# Substitutions in a minibinder against a cyanobacterial response regulator

The binder covered a mostly helical surface of the target, where aromatic side chains and a methionine lay among charged and polar residues. The target was a Cyanobacteriota response regulator with a CheY-like receiver domain and a winged-helix DNA-binding domain; the sequence used may represent just one domain.

Target sequence: MGQALIVDDSATERAILVNYLQEIGIDILIATSGEEALEKIANTHPDLILLDVVLPGRSGFEICRELKGSQITNKIPIILCSNKGTDMDKFWGKKQGADAYIPKPINQEELLQAVQSLI

Starting binder, 82 residues: GRLRREEREERLRAADKLFEAEDDRVYARYRAADDRFDEMLRQNSSPEERRRIQRRKEEVAAELFRMLLAIRARRREFAAAQ

All structures and outcomes here were predicted by computation, and none was measured. Each mutant was made from and compared with the parent, meaning the best design up to that point. Substituted positions always belong to the binder.

## Y27M+R72I

Y27, in helix 1, lay against target F61, M88 and W92 and hydrogen-bonded to D89, while R72, in helix 2, rested on target F91. The predicted outcome was a loss of affinity. The mutant could not be placed reliably on the target, and the two effects could not be separated.

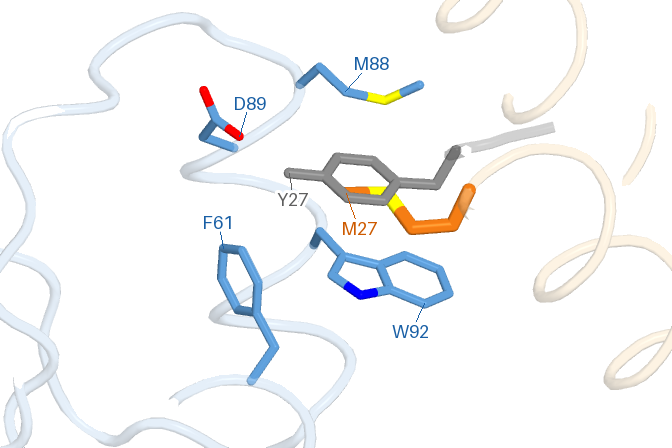
Y27M beside target F61, M88, D89 and W92, with the old side chain gray, the new one orange and target residues blue. The close-ups each come from a single predicted structure, whose polar contacts are dashed; the text counts only contacts that most of the models share.

## D34R

D34, in helix 1, only grazed target T86. Adding D34R was expected to make binding much weaker. No dependable pose emerged, but the reversed charge may have repelled nearby target K84.

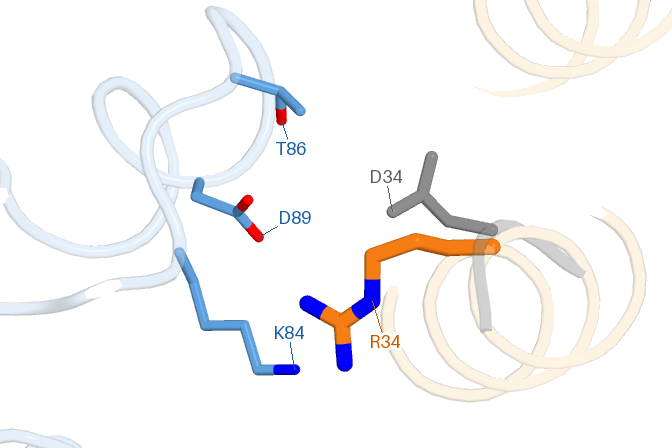
D34R laid onto the parent's pose, with target K84, T86 and D89.

## E20N

E20, in helix 1, made marginal contact with target K95. The substitution improved predicted affinity and was carried forward. N20 held no lasting contact in this model, so the contacts did not explain the gain.

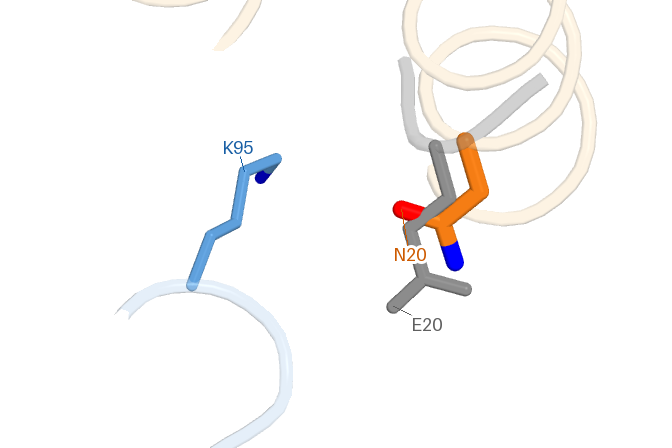
E20N near target K95.

## D38E+K57R

Neither D38 in helix 1 nor K57 in helix 2 consistently reached the target. The computed outcome was a gain of affinity, and both were kept. E38 formed a salt bridge with target K84, and R57 brushed target T86. Glutamate's extra methylene plausibly brought the charge within reach, although neither substitution was tested alone.

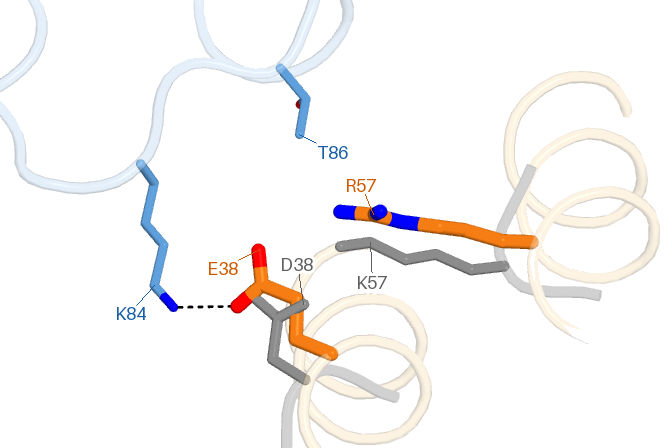
D38E+K57R with target K84 and T86.

## R72G

In this parent, R72 no longer had a steady partner on the target. Adding R72G was predicted to tighten binding, and the mutant became the parent. Glycine made no contact either, which left the gain unexplained.

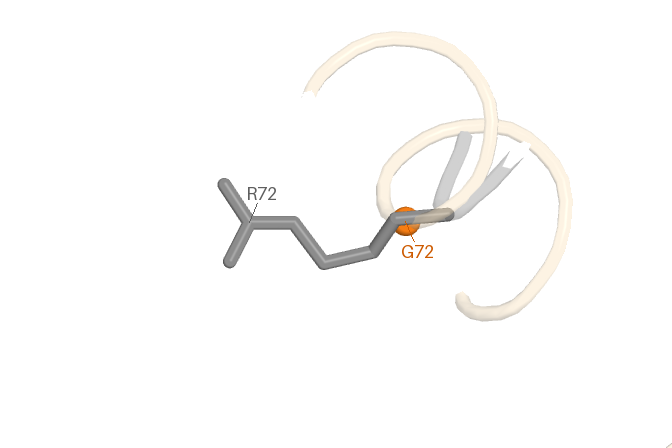
R72G, with no target residue close enough to draw.

## Y30F+R31Y

In helix 1, Y30 hydrogen-bonded to target T86 and leaned on M88. R31 formed a salt bridge with target D89 and lay against K84 despite their like charges. The pair greatly weakened predicted affinity. No reliable pose was found; losing both the hydroxyl and the positive charge may have removed two polar anchors.

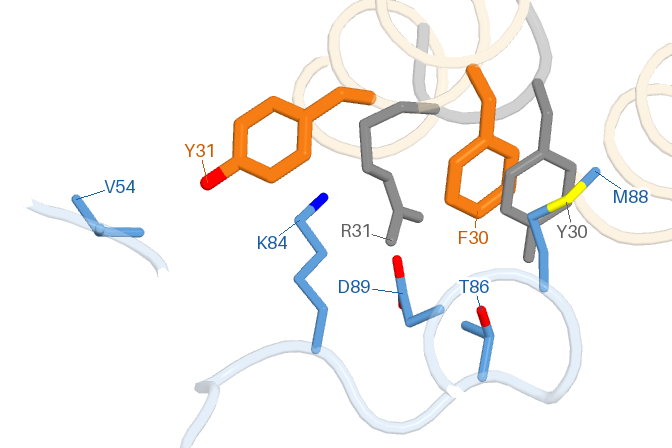
Y30F+R31Y with target V54, K84, T86, M88 and D89.

## R31W

Here R31, the partner of target D89 and neighbour of K84, was changed alone. The predicted outcome was a large loss of affinity. Tryptophan lay against target V53, V54 and K84, and the salt bridge to K84 from binder E38 gave way to one from D34. The added nonpolar contact apparently could not replace the charge pair with D89.

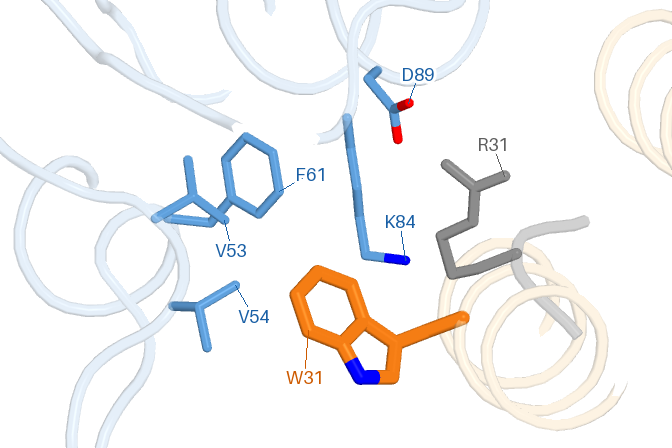
R31W with target V53, V54, F61, K84 and D89.

## Y27L

Y27 set its ring against target F61, M88 and W92 while hydrogen-bonding to D89. Leucine was expected to make binding far weaker. The pose shifted, and L27 met target F91, W92 and K95. Binder Y30, R31 and D34 found new contacts, while N20 and D23 lost packing. A shorter side chain with no hydroxyl probably could not hold the original position.

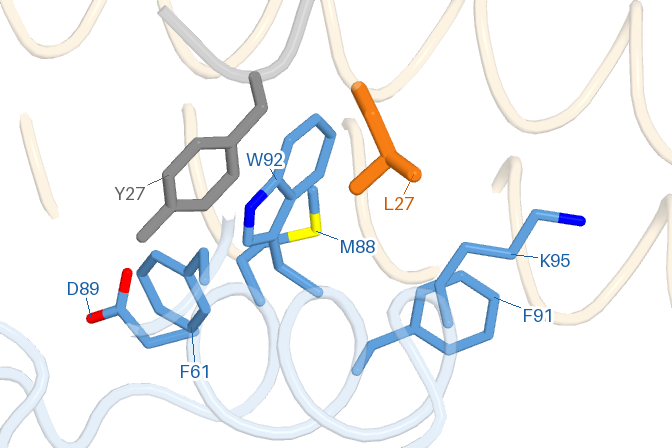
Y27L with target F61, M88, D89, F91, W92 and K95.

## D23E

D23, in helix 1, touched target W92 and K95 and formed a salt bridge with the latter. D23E left predicted affinity about as it was and was not kept. Glutamate made the same contacts, suggesting that either length of acid fitted.

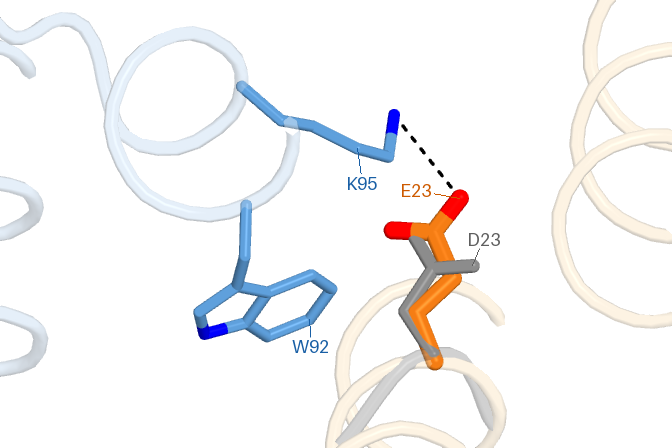
D23E with target W92 and K95.

## L64H

L64, in helix 2, just reached target M88. The computed outcome was essentially no change in affinity, so the parent stayed. Histidine touched M88 just as lightly, probably too lightly for its polarity to matter.

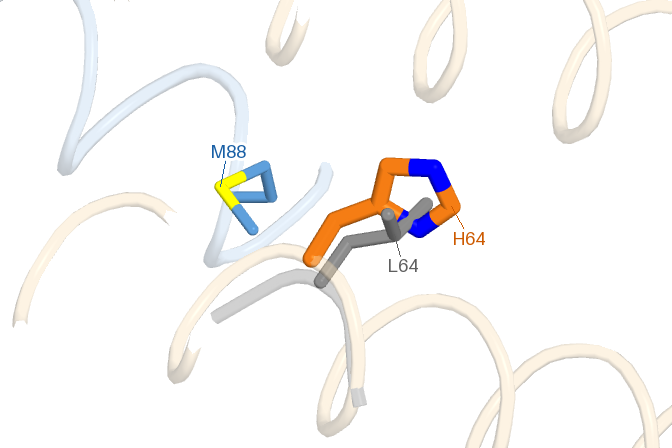
L64H beside target M88.

## D24R+L68I

D24, in helix 1, formed a salt bridge with target R65, and L68, in helix 2, covered target M88, F91 and W92. Adding both substitutions was predicted to make binding much weaker. R24 lost the bridge and lay on target W92, while I68 contacted target F91 and K95. Charge reversal, poorer packing by the β-branched isoleucine, or both could have been responsible.

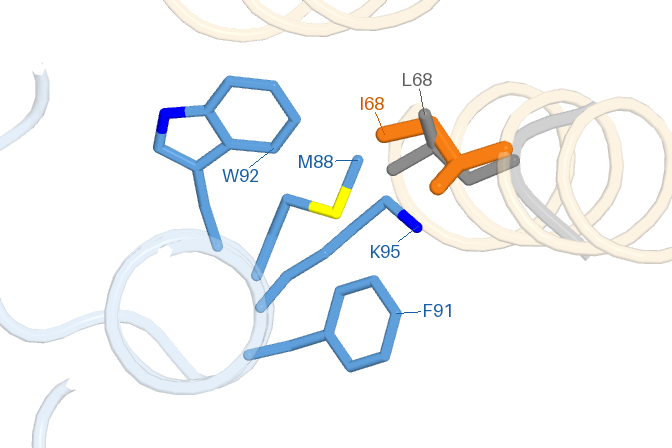
L68I with target M88, F91, W92 and K95.

## D24W+Y27I

D24 paired with target R65, and Y27 engaged target F61, M88, D89 and W92. Replacing them sharply reduced modelled affinity. The binder took a different pose, with both new side chains on target T12, presumably because two anchors to the original site were gone.

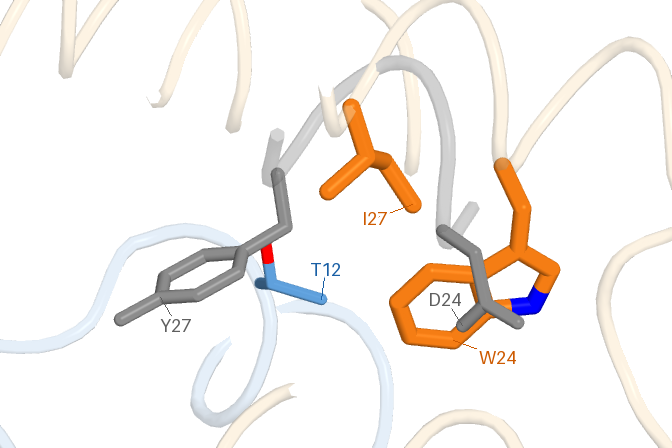
D24W+Y27I near target T12, with the parent laid onto the new pose.

## D24S+Y30Q

D24 supplied the bridge to target R65, and Y30 contacted target T86 and M88. The predicted outcome was a large drop in affinity. The pose was uncertain, but serine lacks the charge and glutamine the ring, and either loss may have counted.

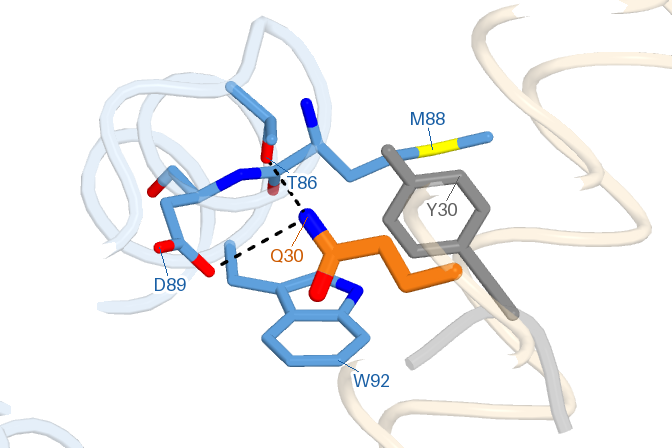
Y30Q with target T86, M88, D89 and W92.

## R31Y

R31 ran alongside target K84 and paired with D89. Adding R31Y alone was expected to make binding far weaker. Tyrosine still touched K84 but lost D89, and binder D34 replaced E38 in bridging to K84. As with tryptophan, the missing positive charge was the likely cause.

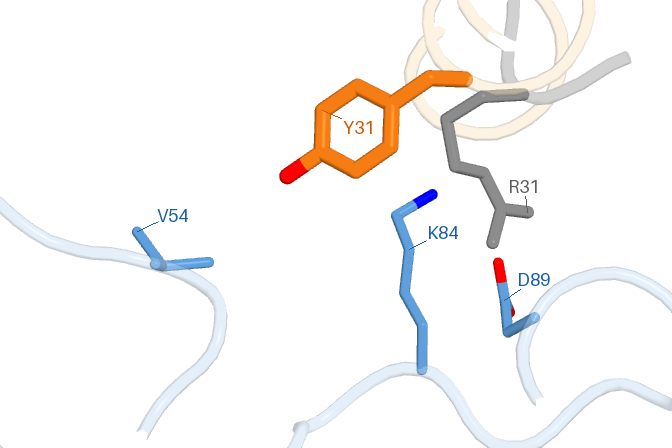
R31Y with target V54, K84 and D89.

## F78W

F78, late in helix 2, had no regular contact with the target. Tryptophan left predicted affinity roughly unchanged and was not carried forward. It too stayed off the interface, and although binder R75 no longer sat near the like charge of target K95, no benefit was evident.

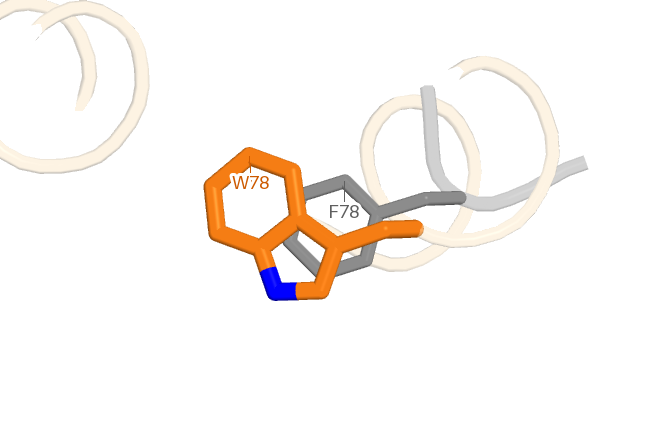
F78W, with no target residue near enough to show.

## N20W+Y30K

In this parent N20 rested on target R65, while Y30 engaged target T86 and M88. The computed outcome was a large loss of affinity. No trustworthy pose was obtained. Every mutant lacking Y30 fared badly, which suggested a need for its ring and hydroxyl, but each carried a second substitution.

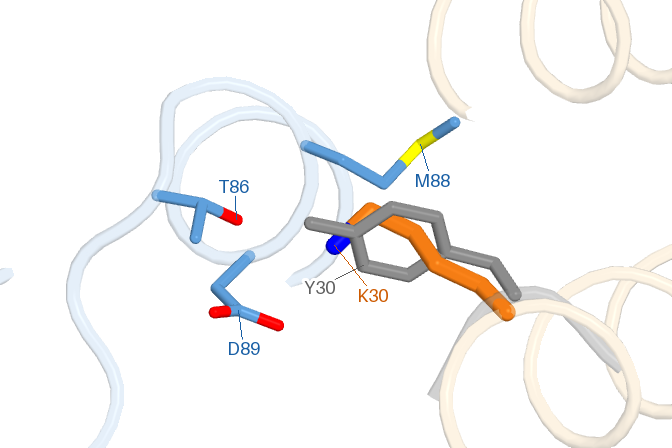
Y30K laid onto the parent's pose, with target T86, M88 and D89.

## N20Y+L64A

N20 lay against target R65, and L64 skimmed target M88. Adding the pair was predicted to make binding tighter, and both were kept. Y20 stayed on R65 and A64 settled against M88. Binder F65 gained contact with target D87 and binder L69 with target F91, while target K95 lost its packing with binder D23 and its closeness to binder R75. The small alanine may have let helix 2 sit closer, and the tyrosine ring may have suited arginine's flat charged group, but neither effect was isolated.

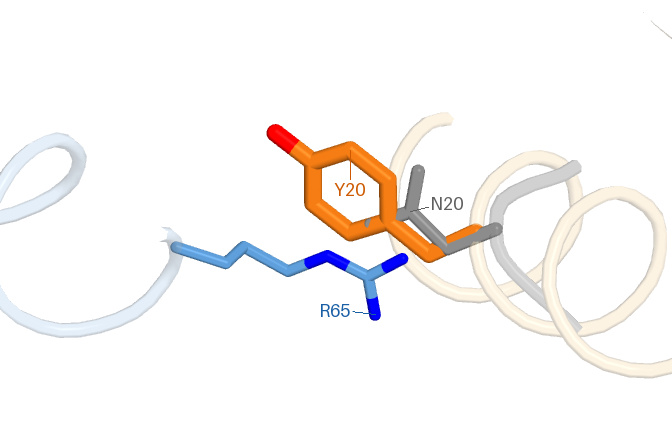
N20Y beside target R65.

## K17E+E63R

K17 in helix 1 and E63 in helix 2 both lacked stable target contacts. The two charge reversals left modelled affinity about the same, and the parent was retained. Neither new side chain engaged the target, which probably accounted for the tolerance.

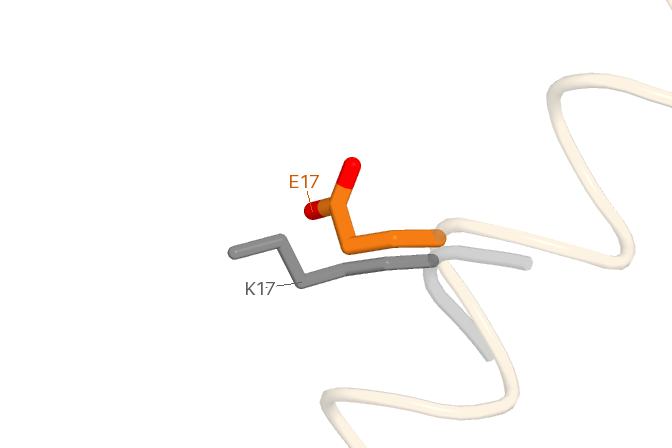
K17E, with no target residue within drawing range.

## The final design: E20Y+D38E+K57R+L64A+R72G

The best design was the N20Y+L64A mutant, which also carried D38E+K57R and R72G. It was predicted to bind far better than the start, and its interface was modelled with confidence.

Final sequence: GRLRREEREERLRAADKLFYAEDDRVYARYRAADDRFEEMLRQNSSPEERRRIQRRREEVAAEAFRMLLAIGARRREFAAAQ

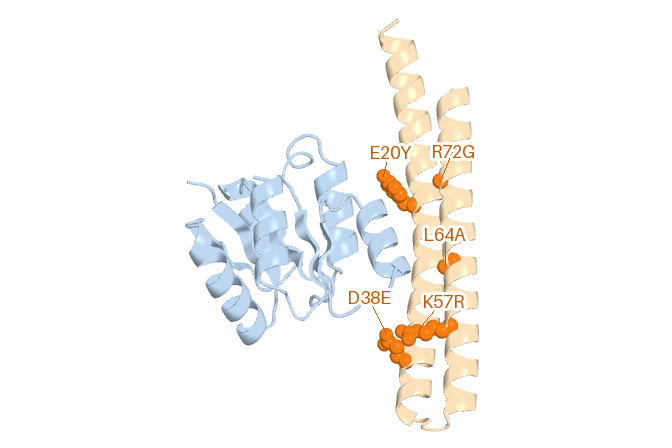
The final complex, with the target pale blue, the binder pale orange and side chains that differ from the start as orange spheres.

## What this target wants from a binder

The predictions favored nonpolar cover over target F61, M88, F91 and W92. On helix 1 this came from binder Y27 and Y30, which also hydrogen-bonded to target D89 and T86, respectively. On helix 2 it came from F65, L68, L69 and a small A64.

Around that core they favored complementary charges: binder R31 for target D89, D24 for target R65, either acid at 23 for target K95, and D35 and E38 for target K84. Neutral asparagine or tyrosine suited binder position 20.

The clearest things to avoid were aromatic residues at 31, leucine at 27 and arginine at 34, each of which alone caused a large predicted loss. Replacing D24, Y30 or L68 also looked risky, though that evidence came only from double mutants. The substitutions at 17, 63 and 78, off the interface, offered no predicted benefit.